The target is a phage tail assembly chaperone-like domain-containing protein from Thalassomonas actiniarum.

Target sequence (residues unprefixed): MAFLSEILQEEINPDLIKLQCENFEQVRICREPLLAEADCLINKALDIGADTAEYRTYRQALRDITSVYNDAKTVIWPSKPM

Starting antibody Fv (heavy H: and light L:, each numbered sequentially): VH: QVQLVQSGAEVKKPGSSVKVSCKASGGSISRLVISWVRQAPGQGLEWMGWIIPVNDVTNYAQKFQGRVIITADESSNTAYMELNSLKSEDTAVYYCAKIMILRNKETGLSFLDGLDIWGQGTMVTVSS VL: DIVLTQTPLSLPVSLGDQASISCRSSQSLLHSNGNTYLHWYLQKPGQSPKLLIYKVSNRFSGVPDRFSGSGSGTDFTLKISRVEAEDLGVYFCSQGTHSYPTTFGAGTKLELK

The predicted pose of the binder on its target:
């Protein structure tokens, strides 16, 4: 079997499900504070010389939501890196 | 493993309502996506709707909008499907099923996939 | 709404035969994320449906490798390389790409000659 790029996620992260949106206009509104927080996490990591890769992946996932989902009600918000 | 166990068979009169239960075990229902599907005798499968119990978010098939109510109760770990104003055409086996969620490791994004765990089904007969 | 058309509706076989079932969609099932959410289920007599194949070609856990799925866009095929008695039942295709999580084909009954 070749490398699999997907893993089974049996459960929805309850901390992020509260951002369920009816349409993509609402998705964009809900996303803005998450993007701001992601930028802050990246800046903090840079300030202390820590690896930023997970935070940048998280930020990019947030940016991609509006292009990769075709129904706002099915958006599963990515989990913030620890 | 998550398992889904449904309530027993029911016989109903036209115009009444039915409420079918779907109890989860081996996991918390608040962390699942539960879909409801029915099958009339000798017929195929028909999707009715789904619920994300943690936020009480529902999506209903247009055919059933206004007649179906899908709910979940975290304290009993049980999802419910209520179908109102029953007609003889509503005679069917009603299934609950869990939607599989797959996360892309490279992007971190997750999407709803196939129905991987099914309840045993609940026969509802609507007759005068 | 998306219509899934399965052919044939009935497929008589002998044990050991190869079987092939078609599912055609009225619209492309290519999702904006690049995946194709076309699934196959088997319903054995008296049982609930069970997932066989998800996203066109991925076998679900415990599904024998004699089952394979293929296709893209609007045309999809499920193949069974050598039919066994436990494979008898009704096969359904479904799609989750468009409108609500799932739409089903009418089913193909795999039965003995």
């Amino acid at each position: 079997m070749a490398f699999l790029s997907e893993i089974l996620q049996e459960e929805i992260n309850p901390d992020l499900i509260k951002l369920q949106c009816e349409n993509f206009e609402q998705v964009r509104i809900c996303r803005e504070p998450l993007l701001a927080e992601a930028d802050c996490l990246i800046n903090k990591a840079l300030d202390i010389g820590a690896d930023t890769a997970e935070y940048r992946t998280y930020r990019q996932a947030l940016r991609d939501i509006t292009s990769v989902y075709n129904d706002a009600k099915t958006v599963i918000w990515p989990s913030k890196p620890m | 493993q998550v398992q889904l166990v449904q309530s027993g068979a029911e016989v109903k009169k036209p115009g009444s309502s039915v409420k079918v239960s779907c109890k989860a075990s081996g996991g918390s229902i608040s962390r699942l996506v539960i879909s409801w599907v029915r099958q009339a005798p000798g017929q195929g499968l028909e999707w009715m709707g789904w619920i994300i119990p943690v936020n009480d978010v529902t999506n209903y098939a247009q055919k059933f909008q206004g007649r179906v109510i899908i709910t979940a109760d975290e304290s009993s770990n049980t999802a419910y499907m209520e179908l109102n104003s029953l007609k003889s055409e509503d005679t069917a086996v009603y299934y609950c099923a869990k939607i599989m969620i797959l996360r892309n490791k490279e992007t971190g994004l997750s999407f709803l996939d196939g129905l991987d765990i099914w309840g045993q089904g609940t026969m509802v007969t609507v007759s005068s | 709404d998306i219509v899934l058309t399965q052919t044939p509706l009935s497929l008589p076989v002998s044990l050991g035969d190869q079987a092939s079932i078609s599912c055609r969609s009225s619209q492309s099932l290519l999702h904006s994320n690049g995946n194709t959410y076309l699934h196959w289920y088997l319903q054995k007599p008296g049982q609930s449906p069970k997932l066989l194949i998800y996203k066109v070609s991925n076998r679900f856990s415990g599904v024998p490798d004699r089952f394979s799925g293929s296709g893209s866009g609007t045309d999809f095929t499920l193949k069974i390389s050598r039919v066994e008695a436990e494979d008898l039942g009704v096969y359904f295709c479904s799609q989750g790409t468009h409108s609500y999580p799932t739409t089903f084909g009418a089913g193909t009954k795999l039965e003995l000659k």

All structures and binding changes come from a computational model assessing predicted interfaces, not from measurement.

Round 1 tests H:L102R+H:L109H. H:L102 lies against E6 and L8, and H:L109 against A61. Applied to the starting sequence, the pair is predicted to disfavor binding and is dropped. H:R102 keeps only L8, while H:H109 adds V68 and hydrogen-bonds to the A61 backbone. L:N35 gains a hydrogen bond to E6, and L:S32 loses one to V68. Leucine may better suit either partly nonpolar site.

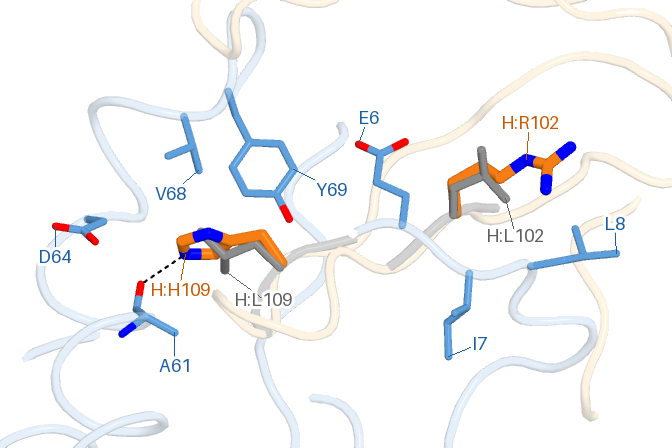
H:L102R+H:L109H, with old side chains gray, new ones orange and target residues, including E6, L8, A61 and V68, blue. Here and below, any dashes link polar atoms that lie close in one sampled model; the text counts only contacts that most of the models share.

Round 2 tests H:I101F+L:T97S. H:I101 pairs backbones with Q9 and touches I12; the L:T97 backbone hydrogen-bonds to N70. The predicted outcome is a loss of affinity, so the parent sequence stands. H:F101 reaches E11 and I76 but pairs with E10 instead, and L:S97 has no lasting contact. The ring may push the backbone pairing out of register.

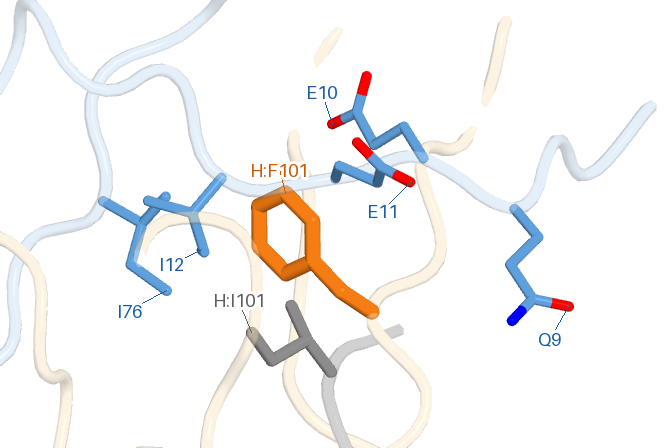
H:I101F beside target Q9, E10, I12 and I76.

Round 3 tests H:N55Y+L:S99K. H:N55 touches I17, while L:S99 has no stable partner. Here the substitutions raise predicted binding, and the variant becomes the parent sequence. H:Y55 settles against I12, I76 and W77 and hydrogen-bonds to the W77 backbone; H:T58 gains a backbone bond to K73. L:K99 makes no lasting contact here. Filling this hydrophobic patch plausibly helps, though neither substitution is tested alone.

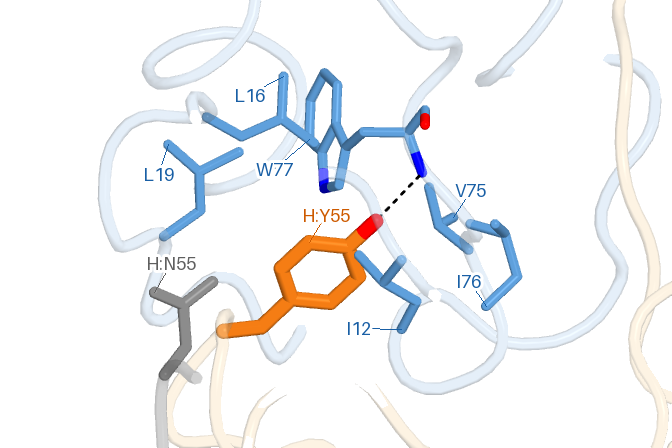
H:N55Y near target I12, I76 and W77, with the old binder overlaid on the new pose.

Round 4 tests H:R31D+H:Y55N. H:R31 forms a salt bridge with E11, touches P14 and pairs backbones with I12; H:Y55 occupies the W77 patch. In this variant, the binder's modelled hold is far weaker, and the parent sequence stays. No reliable pose emerges. Aspartate may repel E11, and asparagine lacks the ring that covers the patch.

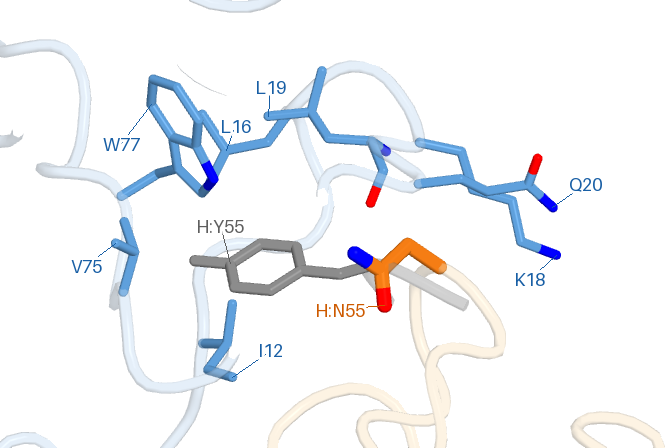
H:Y55N near target I12 and W77, overlaid on the parent's pose.

Round 5 tests H:Y55S+L:Y100F. H:Y55 contacts I12, I76 and W77, and L:Y100 rests on T74. Introduced into this binder, the pair greatly impairs predicted binding and is discarded. The pose shifts: H:S55 touches I17, L:F100 leaves T74, and H:W50 and H:T58 lose K73. Removing the heavy-chain ring, the light-chain hydroxyl or both probably unseats this region.

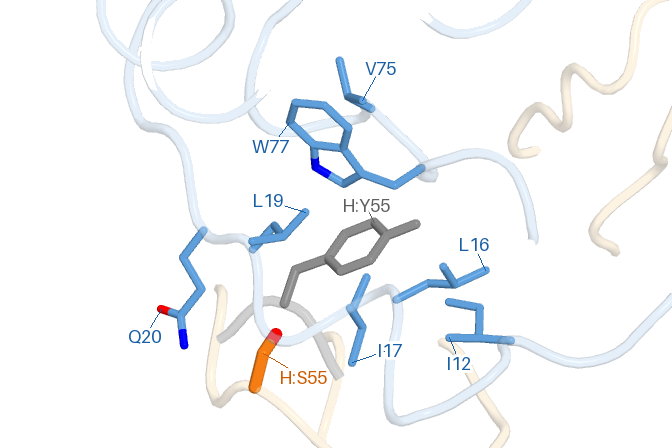
H:Y55S beside target I12, I17 and W77.

Round 6 tests H:R31N+H:E106R. H:R31 engages E11, I12 and P14, whereas H:E106 only grazes F3, L4 and T57. Applied to the parent sequence, the pair strongly disfavors computed binding and is dropped. The binder cannot be placed with confidence. As in round 4, losing the E11 salt bridge is a plausible cost, here without an added negative charge.

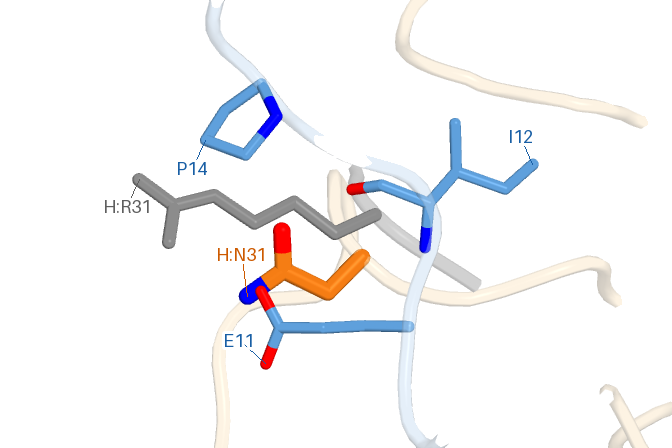
H:R31N near target E11, I12 and P14, overlaid on the parent's pose.

Round 7 tests H:S110F+L:T97N. H:S110 hydrogen-bonds to Q9 and, through its backbone, Y69, and touches I76; L:T97 now lacks a stable partner. The prediction is a large loss of affinity, leaving the parent sequence unchanged. The new contacts are uncertain, but phenylalanine cannot replace serine's hydroxyl and may crowd the site.

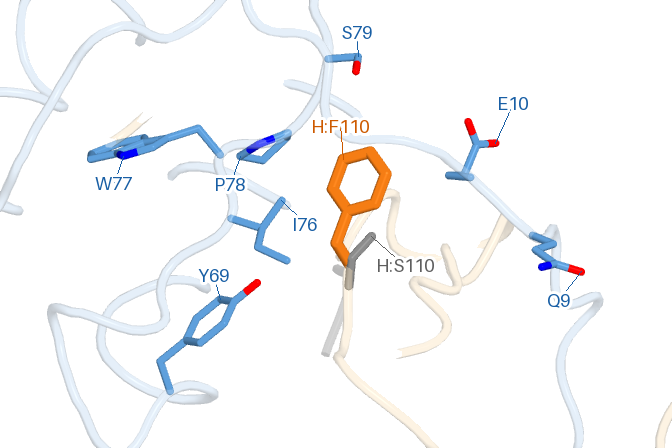
H:S110F beside target Q9, Y69 and I76.

Round 8 tests H:R103Y+H:F111I. H:R103 lies along I7, backbone to backbone, and H:F111 covers V68 and Y69. Here predicted binding falls sharply, and neither substitution is kept. Without a dependable pose, the cause is conjecture: isoleucine may cover less surface than the ring, or tyrosine may disturb the pairing with I7.

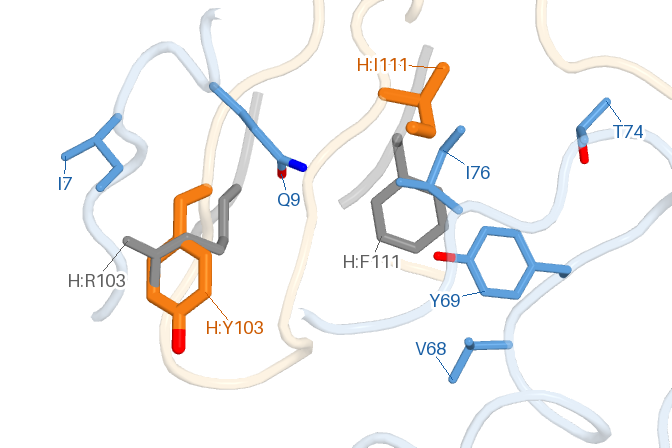
H:R103Y+H:F111I near target I7, V68 and Y69, overlaid on the parent's pose.

Round 9 tests H:L32H+H:W50E. H:L32 brushes E10 and E11, while H:W50 lies against K73 and T74. In this variant, the computed hold is much weaker, so the parent sequence stays. The model settles on no clear arrangement. Glutamate could in principle pair with K73, but tryptophan's broad face may matter more.

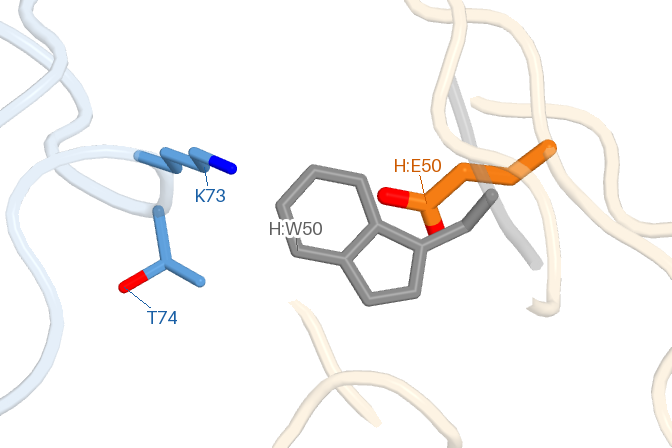
H:W50E beside target K73 and T74.

Round 10 tests H:V33N+H:N59H. H:V33 touches I12, and H:N59 touches K73. Introduced together, the substitutions severely impair modelled binding and are discarded. The pose is unresolved. A polar amide may be a poor neighbor for I12, and histidine may fit badly beside K73.

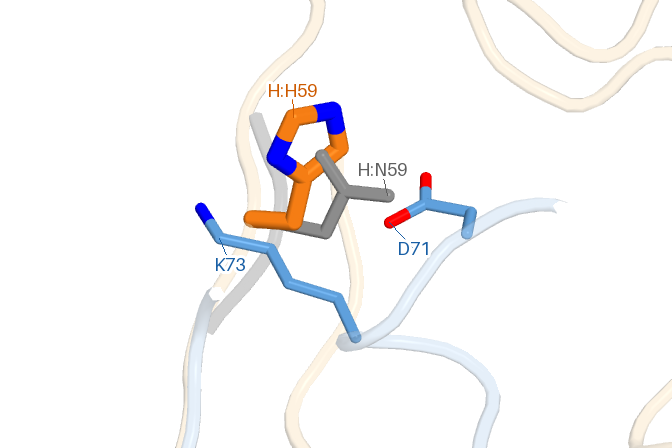
H:N59H near target D71 and K73, overlaid on the parent's pose.

Round 11 tests H:D56G+H:F111Y. H:D56 touches K18 and hydrogen-bonds to Q20; H:F111 covers V68 and Y69. Applied to the parent sequence, the pair is expected to disfavor binding and is dropped. H:G56 bonds to Q20 through its backbone but loses K18, H:Y111 keeps only Y69, and H:L112 loses T74. Thinner packing probably accounts for the decline.

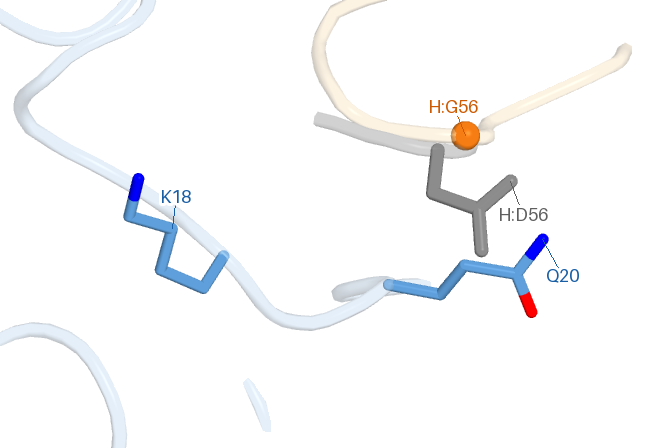
H:D56G beside target K18 and Q20.

Round 12 tests L:H31N+L:T97I. L:H31 rests against N70, and L:T97 has no persistent contact. The predicted outcome is a gain of affinity, and both substitutions join the parent sequence. L:N31 hydrogen-bonds to N70, while L:I97 just grazes T74. A well-placed amide may explain the gain, though isoleucine could also contribute.

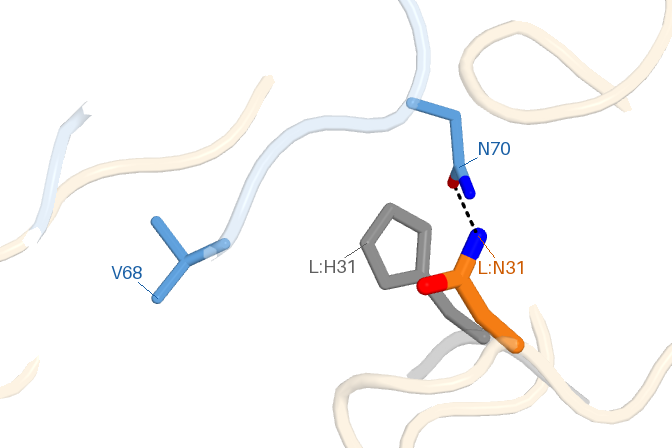
L:H31N beside target V68 and N70.

Round 13 tests H:S30Y+L:S32I. H:S30 skims I12 and P14, and L:S32 skims N70. Here the pair raises computed binding and is carried forward. L:I32 lies against V68, Y69 and N70, whereas H:Y30 finds no stable partner. The contacts suggest that isoleucine extends the nonpolar cover provided by H:F111, although its effect is not isolated.

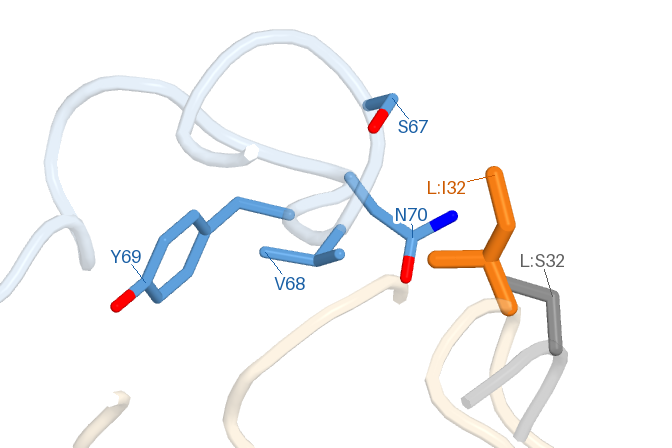
L:S32I beside target V68, Y69 and N70.

Round 14 tests H:Y55H+H:N104Y. H:Y55 sits on I12, I76 and W77, while H:N104 brushes L4 and S5. In this variant, the predicted hold is weaker, and the parent sequence stays. H:H55 touches only I17, as asparagine and serine do in earlier rounds. H:Y104 gains a hydrogen bond to E6 and H:E106 engages S5, but these apparently fail to make up for leaving the W77 patch.

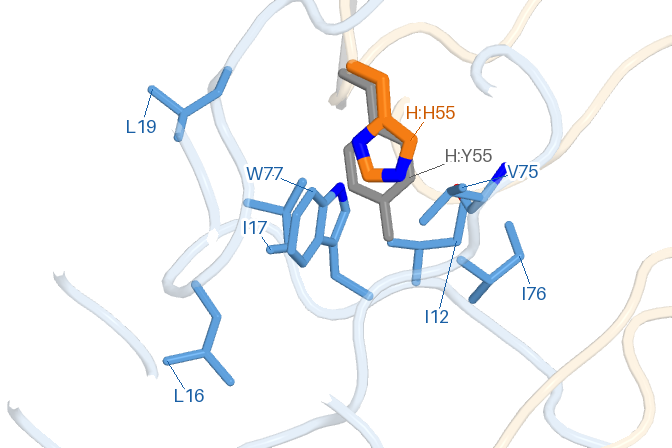
H:Y55H beside target I12, I17, I76 and W77.

Round 15 tests H:S110R+H:L112W. H:S110 engages Q9, Y69 and I76, and H:L112 rests on T74 and I76. Introduced into this binder, the pair greatly impairs predicted binding and is dropped. H:R110 trades Q9 for an E10 salt bridge and an S79 hydrogen bond, and H:W112 bonds to the T74 backbone. However, H:W50 loses T74, H:Y55 loses I76 and H:D56 loses its backbone bond to Q20. The added bulk probably displaces the neighboring loop.

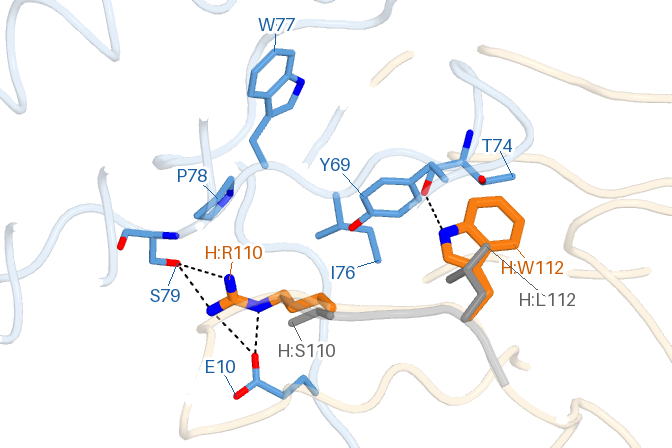
H:S110R+H:L112W beside target E10, T74, I76 and S79.

The best design comes from round 13 and carries H:S30Y+H:N55Y+L:H31N+L:S32I+L:T97I+L:S99K. It is predicted to bind far better than the start, through a confidently modelled interface in which L:K99 also touches N70.

Final sequence: VH: QVQLVQSGAEVKKPGSSVKVSCKASGGSIYRLVISWVRQAPGQGLEWMGWIIPVYDVTNYAQKFQGRVIITADESSNTAYMELNSLKSEDTAVYYCAKIMILRNKETGLSFLDGLDIWGQGTMVTVSS VL: DIVLTQTPLSLPVSLGDQASISCRSSQSLLNINGNTYLHWYLQKPGQSPKLLIYKVSNRFSGVPDRFSGSGSGTDFTLKISRVEAEDLGVYFCSQGIHKYPTTFGAGTKLELK

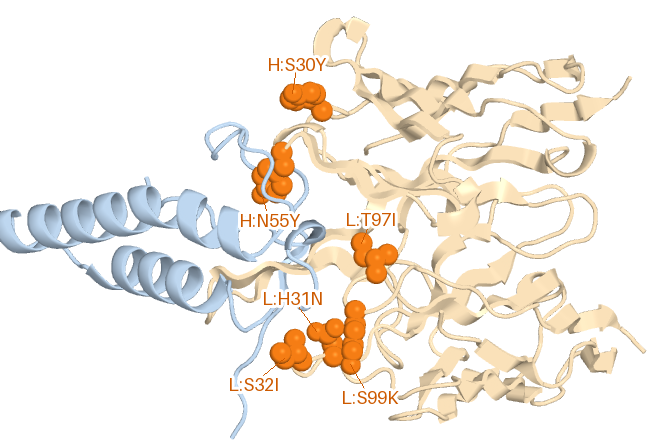
The final complex, with the target pale blue, the binder pale orange and side chains that differ from the start as orange spheres.

The predictions favor a binder whose backbone pairs with S5, I7 and Q9 through H:K105, H:R103 and H:I101, surrounded by well-fitted nonpolar side chains. These include tyrosine at H:55 against I12, I76 and W77, tryptophan at H:50 against K73 and T74, and H:F111 and L:I32 over V68 and Y69, with leucines retained at H:102, H:109 and H:112. The favored polar partners are arginine at H:31 for E11, a small hydroxyl at H:110 for Q9 and an amide at L:31 for N70.

Because the substitutions come in pairs, each preference remains an inference. Still, the predictions argue against shrinking H:55, removing the positive charge at H:31, making the nonpolar contacts more polar, or adding bulk at H:101, H:110 and H:112. They favor new hydrogen bonds and salt bridges only where the main existing packing survives.